The target is elongation factor Ts from Bacteroidales; the sequence used may be only one domain of it.

Target sequence: MAIALADIKKLRDMTSAGMMDCKKALEEAEGDFKRAVEILREKGKSTLAKRGDNETTQGAVLSRVNGGKAILVCLGCETDFVAATPDFKTLAASIADTAIAEFPADLEALKAAKAADGYSLDENITNQAGKTGEKHVLAY
Starting design, a 93-residue minibinder: SDEAVERAAERLARFIEEGRPPRFVLESDPGWLMYRARGPSSDEALAAHFDLFEAILQARLDRGETEPITPEELVREALELVELVAEEERRRR

Predicted complex (target, then binder):
């Protein structure tokens, strides 16, 4: 059965599940919304079932493109309050700017890279976490 | 947001329809905390793709989904979204 985008969006609005999870659920349910909702709940794809985790559930995903290269990085934190602050956003942007400039091969190389202020990204992440009292991680 | 994902998919779908498909290799570190690409693609092409990747990953983070996603899975999800949007546009015509 061909699942239309409108149906996927309706199920997403009902369940807060991701778009592809909704598509898969509707395909399994052969278009039956009630059955698709049950499928999503059984698989733990509803955000209501998953909100209890205390890992980094907020943060910023940023990308940069320059000179035929692109990079995408994730910086996580514990609360939406911290994620909304100018300091957190500035740190995330500094990480992304450093990442496209240095184009590190792996996460350890990214953490060791020097930001414009002369400190490594790992040092800057640790310093910011100390100021807020919240854990910050490169996440995702 | 899911709205940002849909808009990015619509932009990428139109970009591909205009005959500007990029060529690049998407890589990530083993911990899935960084994605990068390099290739002969224009910066415009890379940006169109990475805007959609960014939106997809931001939406997953906003939902609290921290499970790793491979570069292959991310590309597959992005292309499926682009096709869904393209199909919807064709039905309206």
């Amino acid at each position: 059965m061909a699942i239309a985008l409108a149906d996927i969006k309706k199920l997403r609005d009902m369940t807060s599940a991701g778009m592809m999870d909704c598509k898969k659920a509707l395909e399994e349910a052969e278009g039956d919304f009630k059955r698709a909702v049950e499928i999503l709940r059984e698989k733990g794809k509803s955000t209501l079932a998953k909100r209890g985790d205390n890992e980094t559930t907020q943060g910023a995903v940023l990308s940069r493109v320059n000179g035929g290269k692109a990079i995408l990085v994730c910086l996580g934190c514990e609360t939406d309050f911290v994620a909304a602050t100018p300091d957190f956003k500035t740190l995330a942007a500094s990480i992304a700017d450093t990442a496209i400039a240095e184009f590190p091969a792996d996460l350890e190389a990214l953490k060791a890279a020097k930001a414009a202020d002369g400190y490594s990204l790992d040092e800057n992440i640790t310093n910011q976490a100390g100021k807020t009292g919240e854990k910050h991680v490169l996440a995702y | 947001s899911d709205e940002a994902v849909e808009r990015a998919a619509e932009r990428l779908a139109r970009f591909i329809e205009e005959g500007r498909p990029p060529r690049f290799v998407l890589e990530s570190d083993p911990g899935w905390l960084m994605y990068r690409a390099r290739g002969p693609s224009s910066d415009e092409a890379l940006a169109a793709h990475f805007d959609l990747f960014e939106a997809i990953l931001q939406a997953r983070l906003d939902r609290g989904e921290t499970e790793p996603i491979t570069p292959e899975e991310l590309v597959r999800e992005a292309l499926e979204l682009v096709e869904l949007v393209a199909e919807e546009e064709r039905r309206r015509r």

All structures and binding effects described here come from computation, and however plausible they look, none has been measured.

The first candidate carries the substitution F50D, made on the starting design, which serves as the first baseline. It is predicted to bind far more weakly, and the baseline stands. F50 sits in the binder's second helix, where its aromatic ring lies against S63, A70, I71 and L72 on the target's strands. With aspartate there, the model no longer places the binder with confidence, so no new contacts can be read. The likely reason is that a small, charged side chain is a poor substitute for a large aromatic one on a mostly hydrophobic patch.

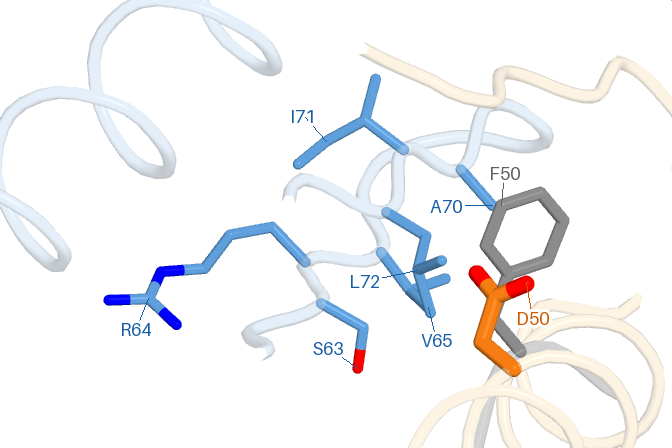
F50D in close-up, with the old side chain in gray, the new one in orange and the target's S63, R64, V65, A70, I71 and L72 in blue. Here and below, any dashes link polar atoms that lie close in one sampled model; some don't hold up in repeat predictions, and the text doesn't count them.

The second candidate tests L84R, in the binder's third helix. Its predicted binding is about equal to the baseline's, so the baseline is kept. L84 rests against the target's I8 and K23, whereas R84 settles into no lasting contact with the target. Arginine and K23 are both positively charged, which may explain why the new side chain does not stay there. A few contacts made by D2, E6 and E80 also disappear, yet the prediction hardly moves, and the contacts do not show why.

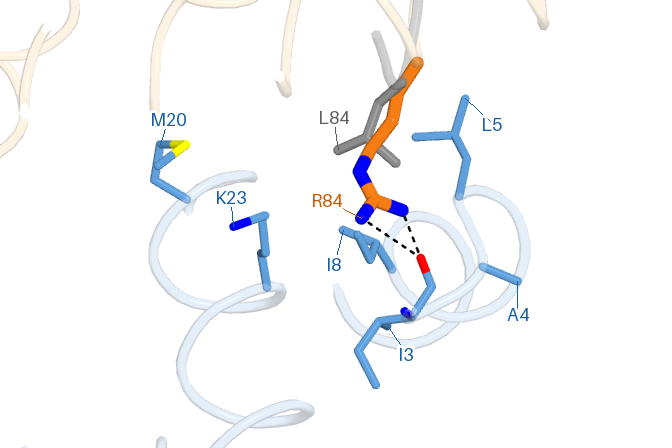
L84R in close-up, with the target's I3, A4, L5, I8, M20 and K23.

In the third candidate the substitution is M34L, in the loop leading into the binder's strand. By the score it is neither superior nor inferior to the baseline, which remains in place. M34 touches the target's I71, P104, D106 and L110; L34 keeps only D106. Leucine is hydrophobic like methionine but shorter, which probably accounts for the lost reach. That so many lost contacts cost so little in the prediction is not something the contacts themselves explain.

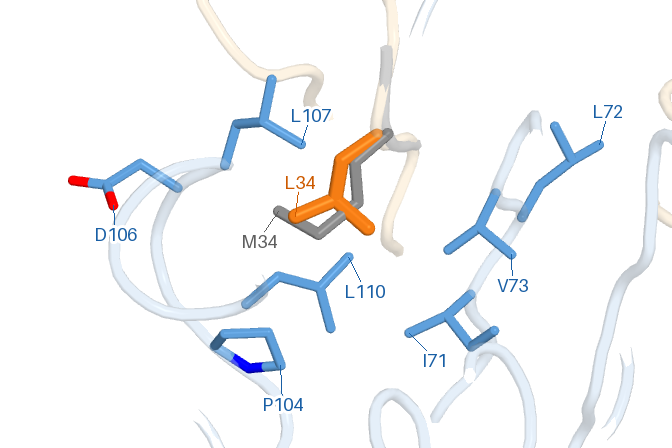
M34L in close-up, with the target's I71, L72, V73, P104, D106, L107 and L110.

The fourth candidate carries R63Q, near the end of the second helix. It ranks level with the baseline and is not carried forward. R63 lies against G18 and T47 of the target, while Q63 makes only glancing contact with G18, D21, T47 and R51. Elsewhere, W32 picks up contacts with the target's L107 and A139 as L33 loses its own with L107 and L138. The likeliest reading is that the arginine's charge does little here, since an uncharged polar side chain serves about as well.

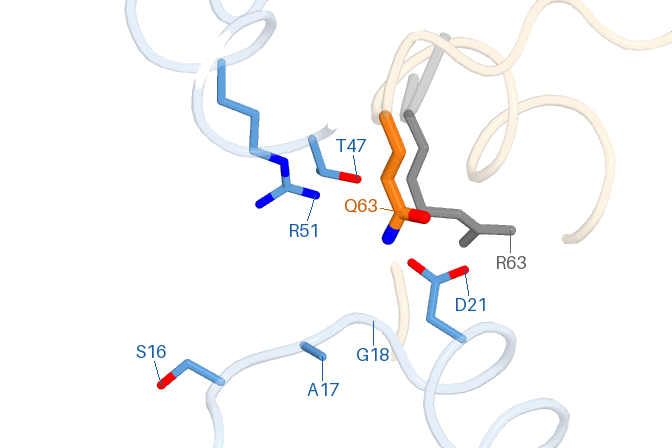
R63Q in close-up, with the target's S16, A17, G18, D21, T47 and R51.

The fifth candidate combines two substitutions, Y35F in the binder's strand and T66I in the loop after the second helix. It is predicted to bind more tightly than the baseline and becomes the new baseline. F35 keeps what Y35 had: backbone hydrogen bonding with the target's L72 and side-chain contact with the same residue. T66 only grazes Y140 of the target, whereas I66 lies against T57. Both changes make the side chain less polar, which may suit these spots, but because they were made together, neither can be given the credit.

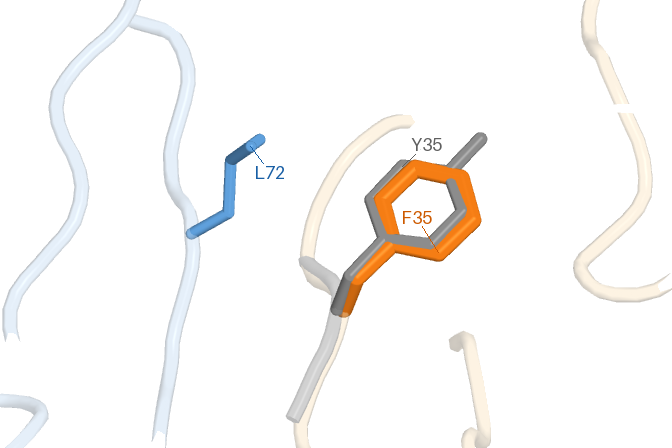
Y35F in close-up, with the target's L72.

The sixth candidate pairs W32G, in the loop before the strand, with R38E, at the strand's far end. In the prediction it comes out even with the baseline, which is retained. W32 has only slight contact with the target's Y140, and G32 has none that lasts. R38 lies against K69 and F103 of the target, with its positive charge uncomfortably close to that of K69. E38 touches the same two residues and removes the clash of like charges, but no salt bridge to K69 forms, which may be why the swap brings no visible gain. An effect of one substitution could also be hiding an opposite effect of the other.

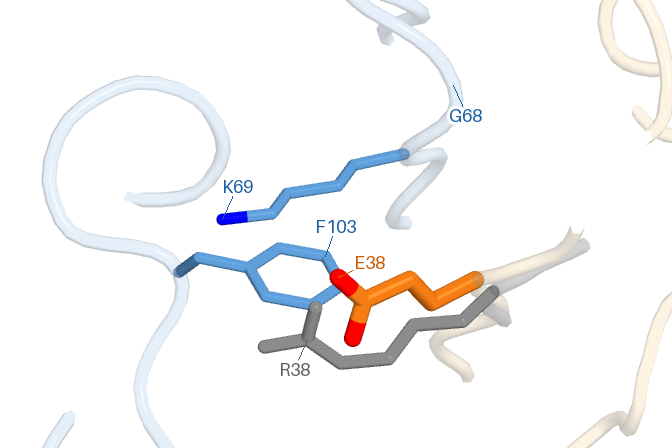
R38E in close-up, with the target's G68, K69 and F103.

The seventh candidate tests Q58V, in the second helix. It ranks worse than the baseline and is dropped. The side chain of Q58 hydrogen-bonds to the backbone of the target's G59 and V61 and also lies against V61. V58 preserves the contact with V61 but cannot form the hydrogen bonds, because valine's side chain has no polar group. That loss is the probable cause, although a salt bridge from D2 to the target's R12 and a hydrogen bond from R60 to Y140 vanish as well.

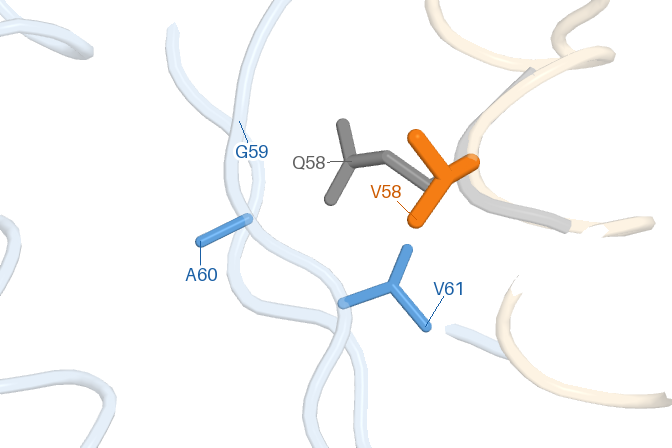
Q58V in close-up, with the target's G59, A60 and V61.

The eighth candidate returns to the loop position 32 with W32H. It comes out ahead of the baseline in the prediction and replaces it. The contacts do not explain this well: W32 only brushes the target's Y140, and H32 holds no lasting contact at all. Elsewhere, E6 gains contact with the target's K9, while A47 loses V65 and R60 loses its hydrogen bond to Y140. Histidine is smaller and more polar than tryptophan, which may suit a side chain that does not rest on the target.

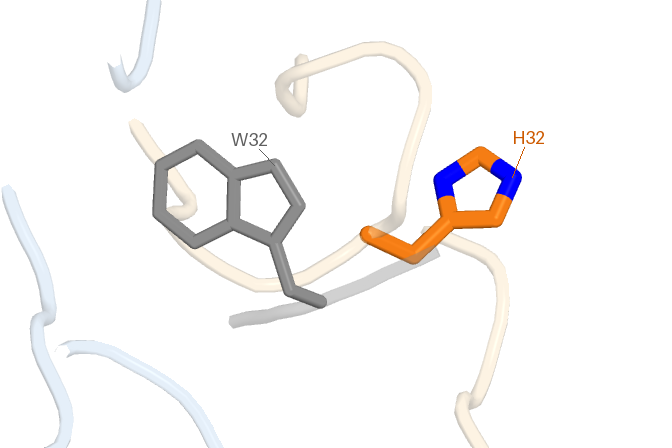
W32H in close-up, with the old binder laid onto the new pose and no target residue close enough to be drawn.

The ninth candidate carries E67G, in the loop that follows the second helix. It is inferior to the baseline by the score, and the baseline is unchanged. E67 forms a salt bridge with the target's K50. Glycine has no side chain with which to replace it, and G67 makes only slight contact with Y140. The lost pairing of opposite charges is the simplest explanation for the weaker prediction.

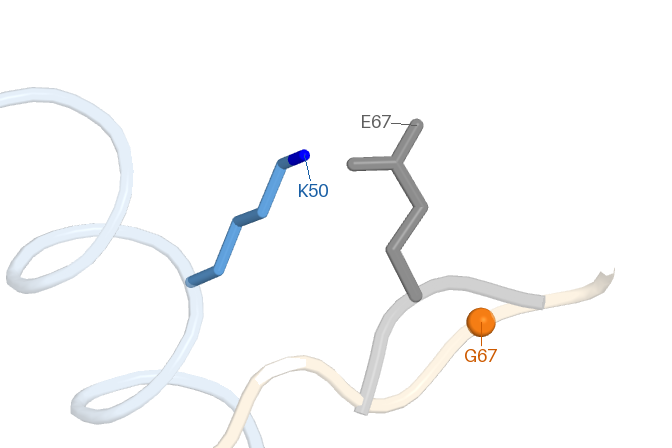
E67G in close-up, with the target's K50.

The tenth candidate is D2Y, near the start of the first helix. The substitution is predicted to weaken binding and is not kept. D2 lies against the target's R12; the larger Y2 reaches K9, R12 and M19. More contact therefore goes with a worse ranking. A plausible reason is charge: aspartate puts a negative group beside a positively charged part of the target, and tyrosine does not.

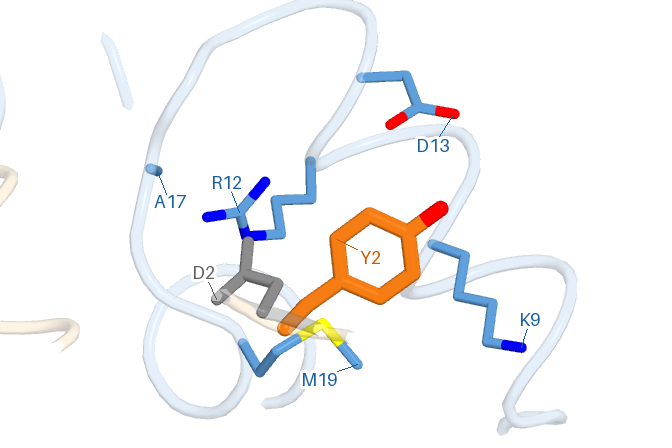
D2Y in close-up, with the target's K9, R12, D13, A17 and M19.

The eleventh candidate joins L61T, in the second helix, with L81Y, in the third. Together they rank worse than the baseline, which stays. The listed contacts hardly change: T61 still touches the target's Q58 and G59, Y81 still touches M19 and M20, and the binder's R91 even gains A4. Threonine is smaller and more polar than leucine, so it may fill its site less well, but the contacts do not settle the matter, nor do they show which substitution does the harm.

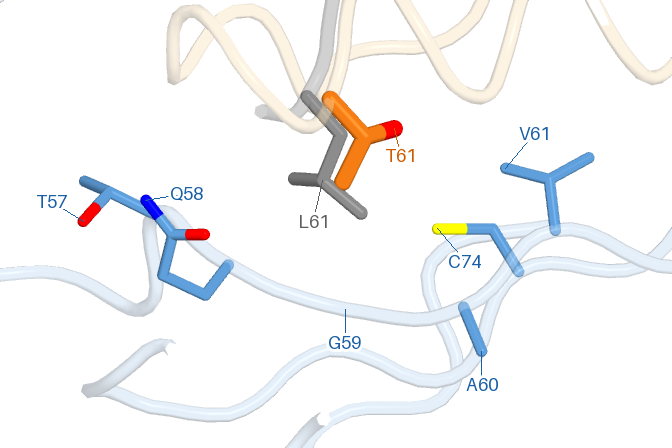
L61T in close-up, with the target's T57, Q58, G59, A60, V61 and C74.

The twelfth candidate tests D51F, in the second helix. Its predicted binding is weaker than the baseline's, so it goes no further. D51 is at the margin of the interface, just grazing the target's S63, and F51 finds no stable contact there. A large hydrophobic ring with nothing on the target to cover it is a likely liability. The salt bridge between the binder's E67 and the target's K50 is also absent from this model.

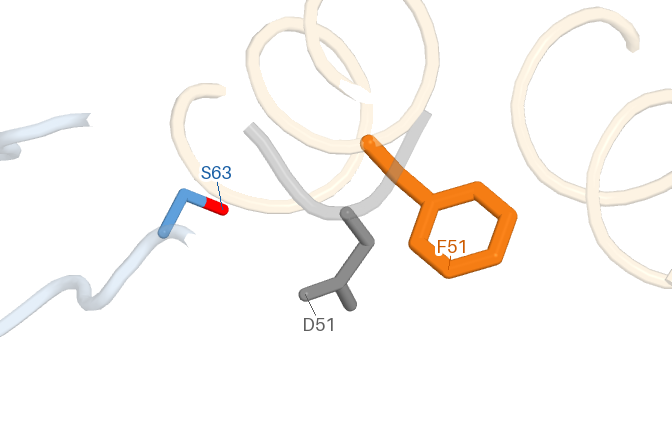
D51F in close-up, with the target's S63.

The thirteenth candidate carries E80I, in the third helix. It falls behind the baseline in the prediction and is set aside. E80 lies against the target's M20; I80 does the same and also touches K23. The extra contact does not help, perhaps because isoleucine gives up a negative charge close to the positive K23. Here too, the salt bridge from E67 to K50 is missing.

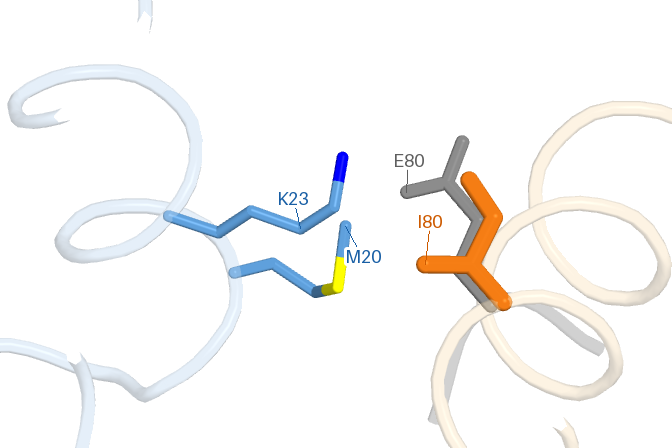
E80I in close-up, with the target's M20 and K23.

The fourteenth candidate is A47E, on the face of the second helix that looks toward the target's strands. By the score it is inferior, and the baseline holds. A47 just reaches the target's V65, while E47 lies more fully against it. The added contact places a charged side chain on a hydrophobic one, a poor match that may account for the worse ranking. The small, nonpolar alanine appears to suit the spot better.

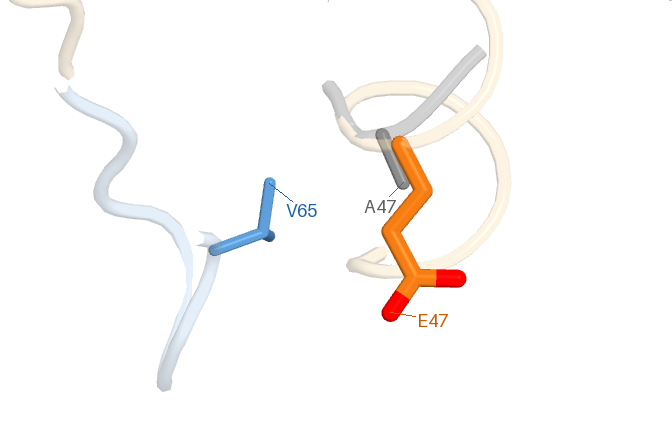
A47E in close-up, with the target's V65.

The fifteenth candidate tests L33R, in the loop just ahead of the strand. It is predicted to strengthen binding and becomes the new baseline. L33 touches only L107 of the target in the previous baseline. R33 touches L107, A139 and Y140, and its backbone hydrogen-bonds with that of Y140. M34 and E65 gain backbone hydrogen bonds to Y140 too, and R36 reaches A105. The longer arginine side chain probably spans more of this surface than leucine can.

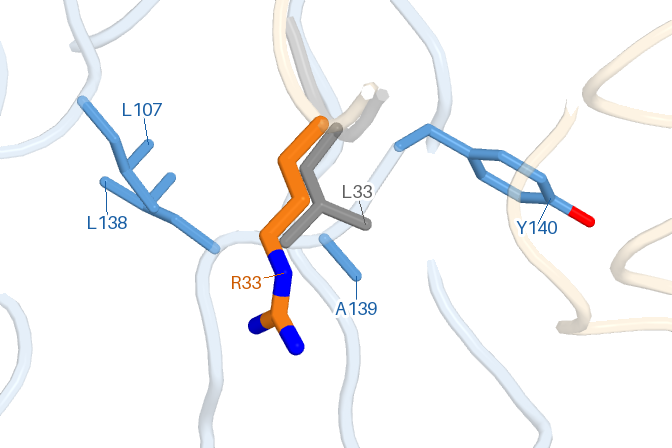
L33R in close-up, with the target's L107, L138, A139 and Y140.

The sixteenth candidate combines E54D, in the second helix, with E77L, in the third. The pair ranks worse than the baseline and is not adopted. The side chain of E54 hydrogen-bonds to both the backbone and the side chain of the target's S63 and lies against V61 and L62. D54 keeps the hydrogen bonds and V61 but loses L62, as might be expected of a shorter side chain. L77 touches M20 of the target just as E77 does. The two effects cannot be separated.

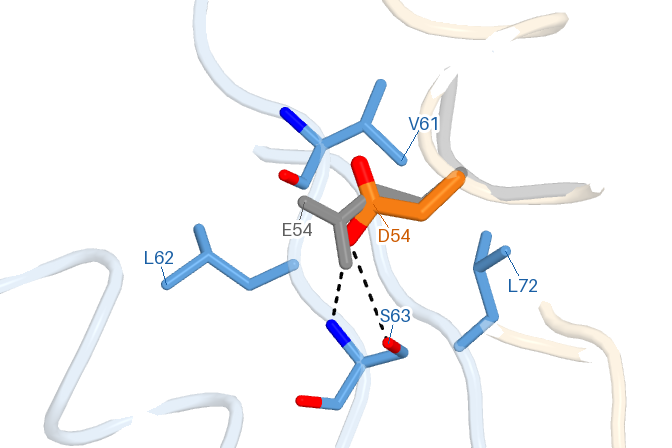
E54D in close-up, with the target's V61, L62, S63 and L72.

The seventeenth candidate carries H32L, at the loop position now held by histidine. It is predicted to bind far more weakly, and the baseline is kept. Neither H32 nor L32 does more than graze the target's Y140, so direct contact cannot account for so large a drop. The neighbors do change: R33 and M34 lose their backbone hydrogen bonds with Y140, while R60 gains one to it. Swapping a polar side chain for a hydrophobic one may disturb this loop, though that remains a guess.

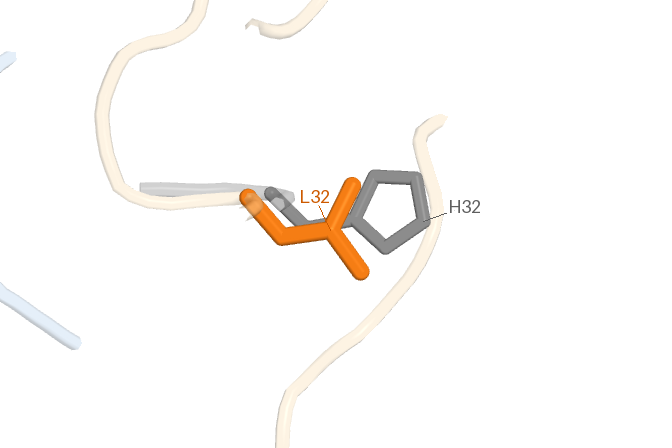
H32L in close-up, with no target residue close enough to be drawn.

The eighteenth candidate pairs L57V, in the second helix, with E77W, in the third. It comes out behind the baseline, which remains. L57 lies against the target's V61, L72 and Y140; V57 loses L72, in keeping with its smaller size. W77 still touches M20, as E77 does. The backbone hydrogen bonds from R33 and M34 to Y140 are lost as well. The blame cannot be divided between the two substitutions.

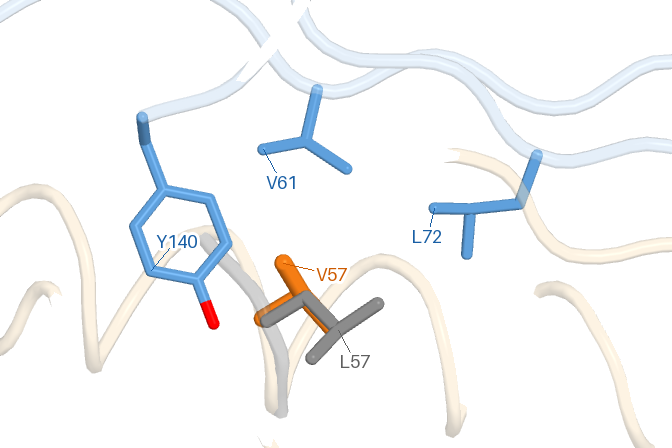
L57V in close-up, with the target's V61, L72 and Y140.

The nineteenth candidate is R33E, at the loop position where arginine now sits. It ranks worse than the baseline and is rejected. E33 keeps contact with the target's L107 and A139 but loses Y140, both the side-chain contact and the backbone hydrogen bonding. M34 loses its backbone bond to Y140 too, and a new hydrogen bond from R60 to that residue does not make up the difference. Glutamate's shorter side chain probably covers less of this surface.

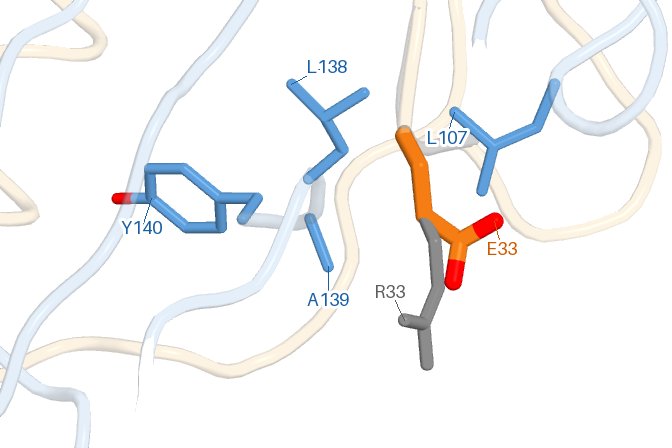
R33E in close-up, with the target's L107, L138, A139 and Y140.

The best design overall is therefore the baseline set by L33R. It differs from the starting design by W32H, L33R, Y35F and T66I, and is predicted to bind far more tightly than that design.

Final design: SDEAVERAAERLARFIEEGRPPRFVLESDPGHRMFRARGPSSDEALAAHFDLFEAILQARLDRGEIEPITPEELVREALELVELVAEEERRRR

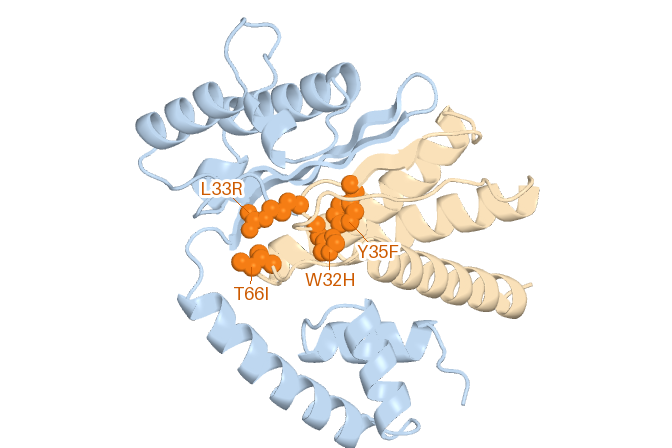
The whole final complex, with the target in pale blue, the binder in pale orange and the side chains that differ from the starting design as orange spheres.

What this target wants, as far as the predictions show, is a binder whose strand pairs with its exposed strand at G68, A70 and L72 and whose second helix covers the strands beside it. In that helix, the predictions favor a large aromatic residue at position 50, over S63, A70, I71 and L72, and a small nonpolar one at 47, beside V65. Position 58 calls for a side chain that can hydrogen-bond to the backbone of G59 and V61. Leucine at 57 and 61 and glutamate at 54 look worth keeping, but their replacements were tried only alongside other substitutions.

Near the target's end, arginine at 33 is favored over both leucine and glutamate, in company with backbone hydrogen bonds to Y140. Histidine is favored at 32 over tryptophan and, by a wide margin, over leucine, for reasons the contacts leave open. Phenylalanine at 35 and isoleucine at 66 are supported only as a pair.

Around the target's lysines and arginines, negative charge is favored: aspartate at 2 near R12, glutamate at 67 facing K50, and glutamate at 80 near M20 and K23. Glutamate at 77 may belong with them, though it too was replaced only in combination. Positions 34, 63 and 84 tolerate the single changes tried.

The things to avoid are a charge set on the hydrophobic strands, a bulky hydrophobic side chain with nothing to cover it, as at 51, and the trade of a hydrogen bond or salt bridge for mere contact. Added contacts alone are a poor guide: at positions 2, 47 and 80 they accompany weaker predicted binding.